# Reshaping a nanobody interface against YhcF

The target was YhcF, a GntR-family DNA-binding transcriptional regulator from Bacteroidota. All structures and binding changes here were computed, and none was confirmed by measurement.

Target sequence: MEFQNGKSIFLQIADSITDKVVNGEFPAGKKIPSVRELAAEMGVNPNTIMRTYSELQAMNIIENQRGIGYFVNENAPKIILESKREEFFKQILPEFLKQAQLLGISATELKKHIEKIN

Starting nanobody: QVQLVESGGGLVQPGGSLRLSCAASGFTKDVLLQGWFRQDPGKEREFVAALGVSPSITAYADSVKGRFTISRDNAKNTLYLQMNNPKPEDTAVYYCARGRSFFPVMSPENYDYWGQGTQVTVSS

Modelled complex:
Amino acid sequence: MEFQNGKSIFLQIADSITDKVVNGEFPAGKKIPSVRELAAEMGVNPNTIMRTYSELQAMNIIENQRGIGYFVNENAPKIILESKREEFFKQILPEFLKQAQLLGISATELKKHIEKIN
Amino acid sequence: QVQLVESGGGLVQPGGSLRLSCAASGFTKDVLLQGWFRQDPGKEREFVAALGVSPSITAYADSVKGRFTISRDNAKNTLYLQMNNPKPEDTAVYYCARGRSFFPVMSPENYDYWGQGTQVTVSS
Repeated sequence: MEFQNGKSIFLQIADSITDKVVNGEFPAGKKIPSVRELAAEMGVNPNTIMRTYSELQAMNIIENQRGIGYFVNENAPKIILESKREEFFKQILPEFLKQAQLLGISATELKKHIEKIN
Repeated sequence: QVQLVESGGGLVQPGGSLRLSCAASGFTKDVLLQGWFRQDPGKEREFVAALGVSPSITAYADSVKGRFTISRDNAKNTLYLQMNNPKPEDTAVYYCARGRSFFPVMSPENYDYWGQGTQVTVSS
């Protein structure tokens, strides 16, 4: 996995996993790679993956089944999508609108770009 | 000036219950993450629970799952921690905190604002 500047490796790993849960690569109810397997795949310290899995488990996105591994919880896609929508509307969108105002970008100009979403 | 003030701490018997409150004031920006941490003297702060903007977005430490419940009252701008069936190992100073994003939820460095703390003592 290639990592980008300006965002912690820990956060990028978490985004990769949650994106795979949402897109069905890690289906709800199915096993995901072990800490050691994923650390090898991504070329990172296993402790970083362990921290990420701990966070996802606290959020009820994944669950450890003792002696078997980690599994995606049935509600994980819903939890992830709700959390991402909260971040978008409460943080990303307001900052975007603030920058648009500072740059003098008109509502008419923004409307053209928004229409491309369909 | 932004401020978080905890209250409701005290002495509780094992198997009893206690509710902590965290009143917030002076905040002008939306907050994505509200949480509770706890700390014994000489130890690092330990994550307890957190709540997103939606009440369905919650996180709990394994040690408190099923016993503690995080909630809030938006009208009172107050965060709660309901502590049911407390154990002696839950004895600590409890801090409420507010953070900039929901993830990472367990990391104290993700939280920008902290209260002064309230002592909870669970008798043995």

Residues are numbered sequentially along each chain, without an antibody numbering scheme, and belong to the nanobody unless marked as the target's.

The starting design sat on a mostly helical surface. In CDR3, F102, F103 and P104 covered a largely hydrophobic patch formed by target F10, L11, A14 and M59, while V105, M106 and S107 hydrogen-bonded to target E55. CDR2 reached target I79, E82 and E86, and CDR1 lay against target E87, K90 and Q91. Each round tested replacements on the baseline, the best design up to that point.

## Round 1: R100S/V105K/M106H

Benchmarked against the baseline, R100S/V105K/M106H ranked far lower for predicted binding. R100 had only grazed target Q91, but V105 and M106 had made backbone hydrogen bonds to target E55, with M106 also packing there. Polar side chains may suit this stretch poorly, though no reliable pose emerged to show it.

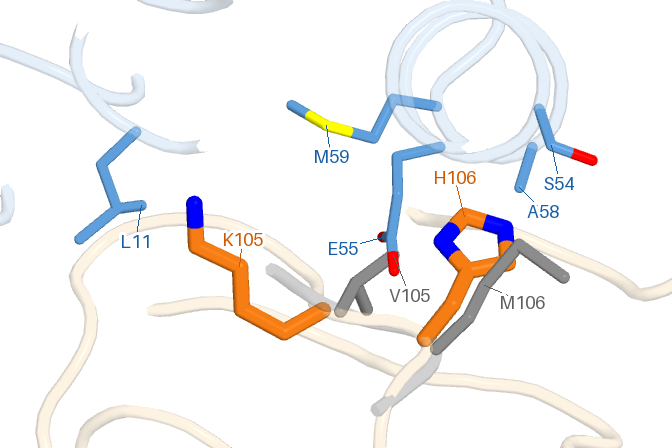
M106H and V105K overlaid on the earlier pose near target E55 and A58, with old side chains gray, new ones orange and target residues blue. In every panel, a dashed line is a polar contact in that particular model; a bond that most other predictions lack is treated as absent in the text.

## Round 2: S56Y/F103L

Per the model, S56Y/F103L probably left recognition of the target intact. Position 56 traded a hydrogen bond with target E82 for bonding and packing with target K78. The smaller L103 only brushed the hydrophobic patch, a loss that contacts gained elsewhere may have offset. The baseline stayed.

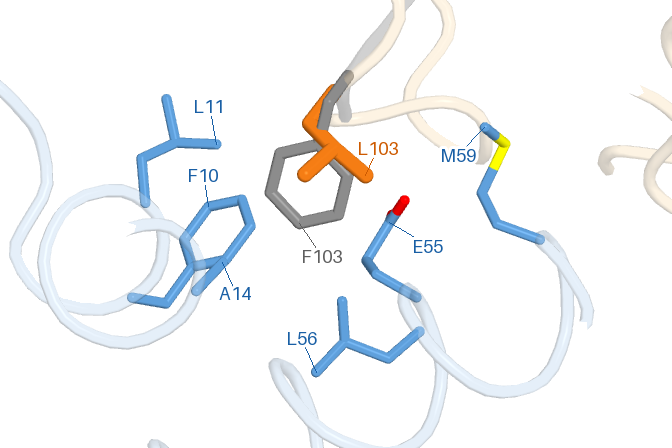
F103L beside target L11, A14 and M59.

## Round 3: I57N/T58A/F102W

For I57N/T58A/F102W, the model expected binding to rise. F102 had packed only on target M59. The larger W102 also reached target I61, S83, K84 and E87, and hydrogen-bonded to E87, which phenylalanine's ring cannot do.

In CDR2, N57 kept the packing on target I79 and added hydrogen bonds to target N60 and the M59 backbone. The backbone of A58 also bonded to target N60, while two backbone bonds to target E86 disappeared. No replacement could take sole credit, and all three entered the baseline.

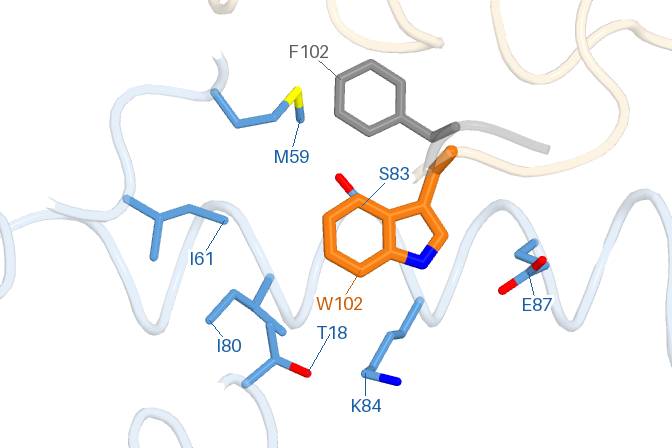
F102W among target M59, I61, S83, K84 and E87.

## Round 4: F103A/P104L

Introducing F103A/P104L was predicted to lower binding. Alanine barely reached target A14 and E55, where phenylalanine had packed, and L104 lost proline's contact with target L11. Neighboring W102 also left target M59 and I61, suggesting that these loop residues seat one another. Neither replacement was kept.

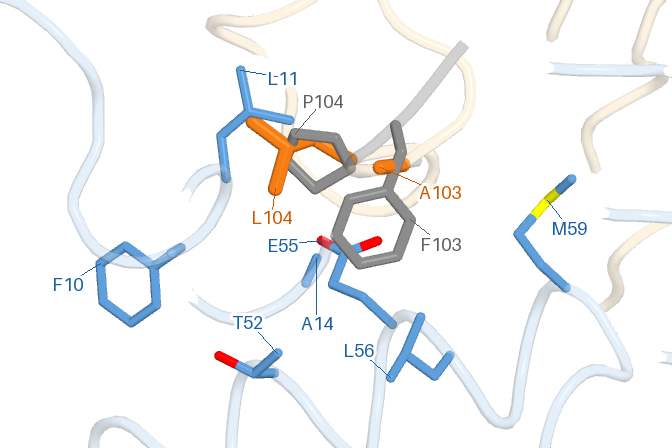
F103A and P104L near target F10, L11, A14 and E55.

## Round 5: V31I/V53I/P104G

V31I/V53I/P104G disfavored binding in the model and was dropped. Position 31 made no steady contact in either form, and I53 added packing on target K90. Glycine, however, gave up proline's packing on target F10, L11 and E55. Losing that ring, which also stiffens the backbone, was the likeliest cause.

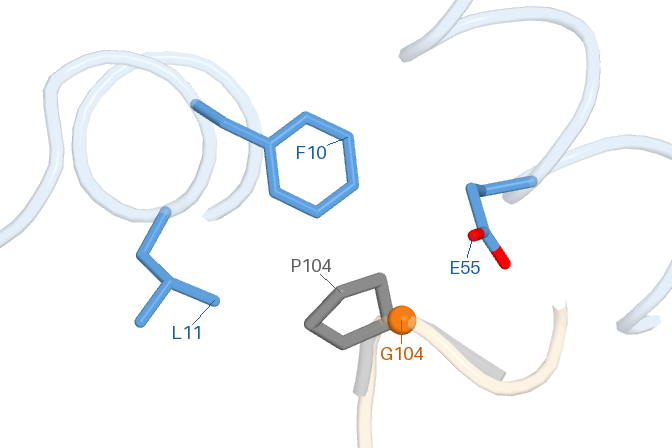
P104G beside target F10, L11 and E55.

## Round 6: A58L/F103Y

A58L/F103Y ranked far below the baseline for predicted binding. L58 lost the backbone bond to target N60, and Y103 packed on target M59 instead of A14, E55 and L56. Tyrosine's hydroxyl may be costly to bury in this patch, although the bulkier residue at 58 could share the blame.

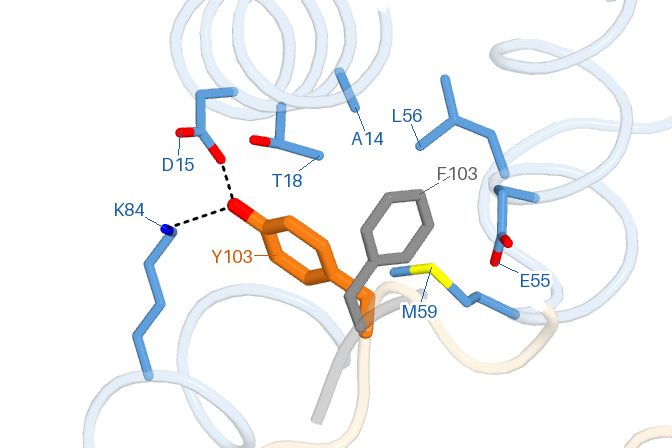
F103Y near target A14, E55, L56 and M59.

## Round 7: R100Y/S107L

The model indicated that R100Y/S107L probably preserved recognition. Y100 packed on target Q91 in place of a backbone hydrogen bond. L107 lost serine's bonds to target R51 and E55, and E109 lost its salt bridge to target R51. New contacts, including a bond from K29 to target Q91, may have compensated. The baseline was unchanged.

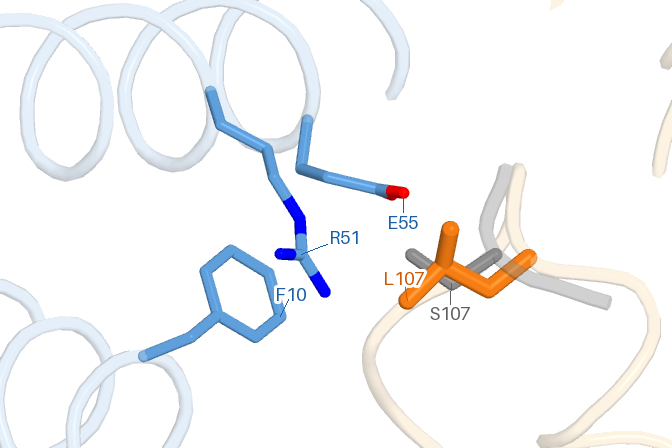
S107L beside target F10, R51 and E55.

## Round 8: F103Q/S107N

With F103Q/S107N, binding was expected to fall sharply. No dependable pose was found, so the new contacts were unknown. Since position 107 had tolerated leucine in round 7, suspicion fell more on exchanging F103's hydrophobic ring for a polar amide.

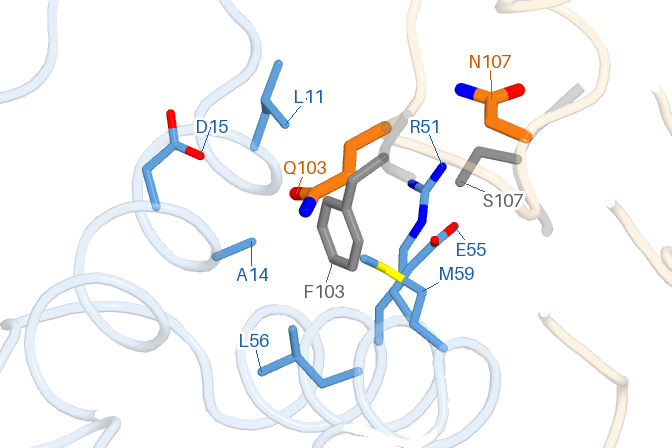
F103Q and S107N with target A14, R51, E55 and L56.

## Round 9: D30Q/P104V/S107Y

Introducing D30Q/P104V/S107Y greatly lowered predicted binding. The original residues had engaged target K90, the F10/L11 patch and R51/E55, respectively. The variant could not be placed with confidence, so contacts could not say which replacement hurt.

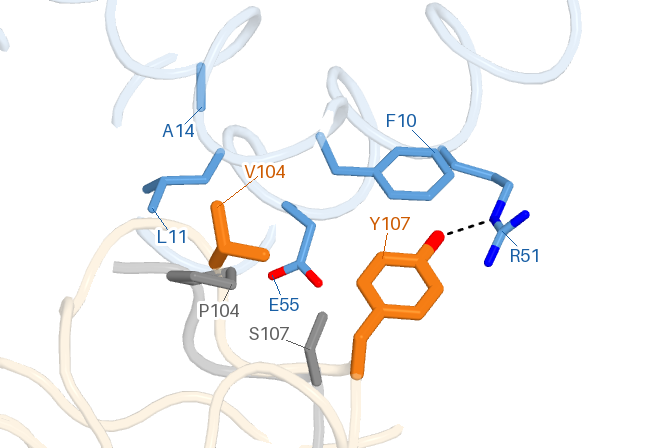
P104V and S107Y with target F10, L11, R51 and E55.

## Round 10: D30E/P104R/E109R

D30E/P104R/E109R strongly disfavored modelled binding. E30 gained a salt bridge to target K90, but reversing the charge at 109 removed the one to target R51. R104 still packed on target F10 and L11 but lost E55. Positive charges beside a hydrophobic patch and near a target arginine plausibly outweighed the gain.

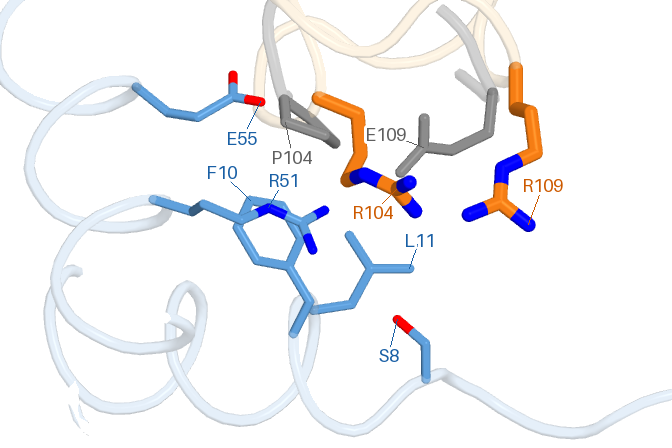
P104R and E109R near target F10, L11 and R51.

## Round 11: S101R/M106L

Against the baseline, S101R/M106L ranked higher for predicted binding. R101 replaced serine's hydrogen bond to target E87 with packing; the charges were complementary, though no salt bridge appeared. L106 kept the backbone bond to target E55 and the packing on target E55 and A58, and added target S54. F103 also regained target M59. Closer packing may explain the gain, and both replacements were carried forward.

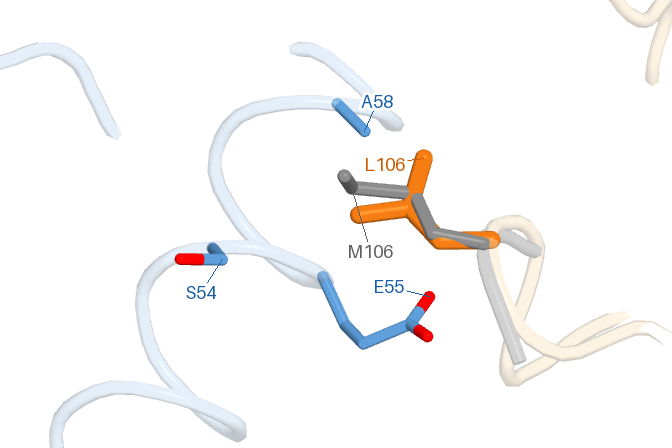
M106L against target S54, E55 and A58.

## Round 12: V53E/P104G

According to the model, V53E/P104G probably impaired recognition severely. E53 gave up packing on target S83 and formed a salt bridge with target K90, but sat against the like-charged target E86. G104 scarcely touched the hydrophobic patch. The pose shifted, and N57 lost target N60 and I79.

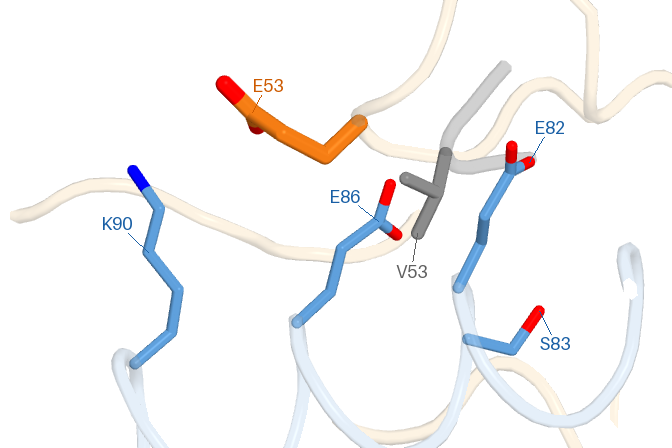
V53E among target S83, E86 and K90.

## Round 13: D30S/R100K

For D30S/R100K, binding was expected to hold. S30 retained both the packing on target K90 and the backbone bond to target Q91, so aspartate's charge seemed dispensable. K100 still packed on target Q91, without arginine's hydrogen bond. With no clear gain, the baseline stayed.

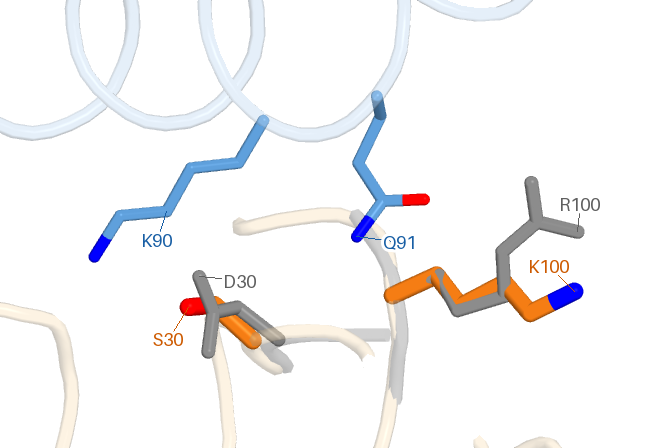
D30S and R100K beside target K90 and Q91.

## Round 14: D30S/P104G

Introducing D30S/P104G was predicted to weaken binding greatly. S30 lost the backbone bond to target Q91, G104 left target F10 and L11, and N57 again lost target N60 and I79. Because D30S had been tolerated in round 13, the missing proline was the more probable cause.

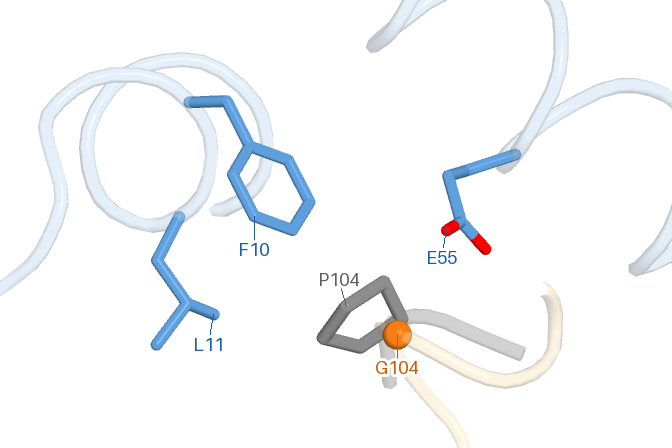
P104G near target F10, L11 and E55.

## Round 15: L32R/R100H/R101K

L32R/R100H/R101K heavily disfavored binding in the model. R32 exchanged leucine's packing on target E86 and E87 for packing and hydrogen bonds at target K90 and Q91. Neither H100 nor K101 kept a steady contact, so CDR3 lost interactions with target Q91 and E87 that R32 apparently could not replace.

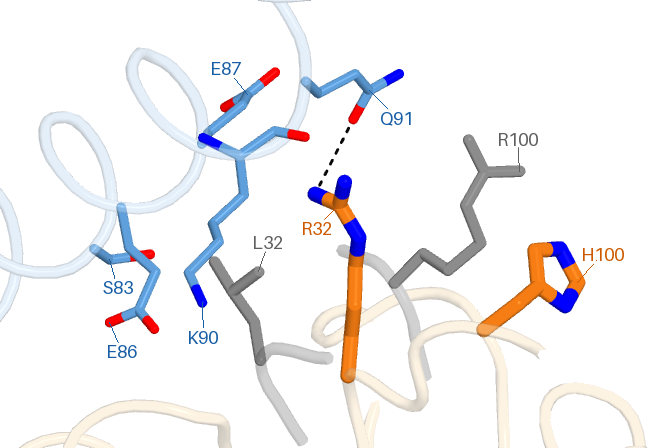
L32R and R100H near target E86, E87, K90 and Q91.

## What the predictions favor

The best design came from round 11 and carried I57N/T58A/S101R/F102W/M106L. Its interface was modelled confidently, and its predicted binding ranked far above the starting design's.

Final nanobody: QVQLVESGGGLVQPGGSLRLSCAASGFTKDVLLQGWFRQDPGKEREFVAALGVSPSNAAYADSVKGRFTISRDNAKNTLYLQMNNPKPEDTAVYYCARGRRWFPVLSPENYDYWGQGTQVTVSS

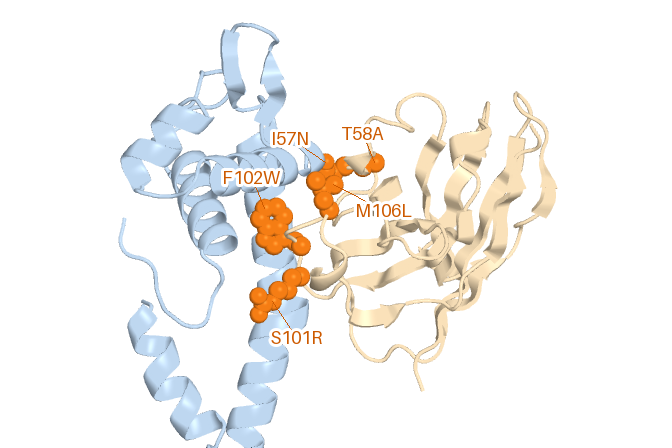
The final complex, with the target pale blue, the nanobody pale orange and side chains that differ from the start as orange spheres.

The predictions favor a hydrophobic CDR3 core: tryptophan at 102 spanning target T18, M59, I61, S83 and K84; phenylalanine at 103 against target L11, A14, L56 and M59; and proline at 104 on target F10 and L11. Valine at 105 and leucine at 106 add packing while their backbones bond to target E55.

Around that core, the favored design has asparagine at 57 and a small residue at 58 bonding to target N60, arginine at 101 against target E87, and aliphatic residues at 32 and 53 on target E86. Positions 30, 100 and 107 appear more forgiving.

Although replacements were never tested singly, the predictions argue against alanine or polar groups at 103, polar side chains at 105 and 106, and any replacement of P104. They also disfavor trading core packing for an outlying salt bridge to target K90.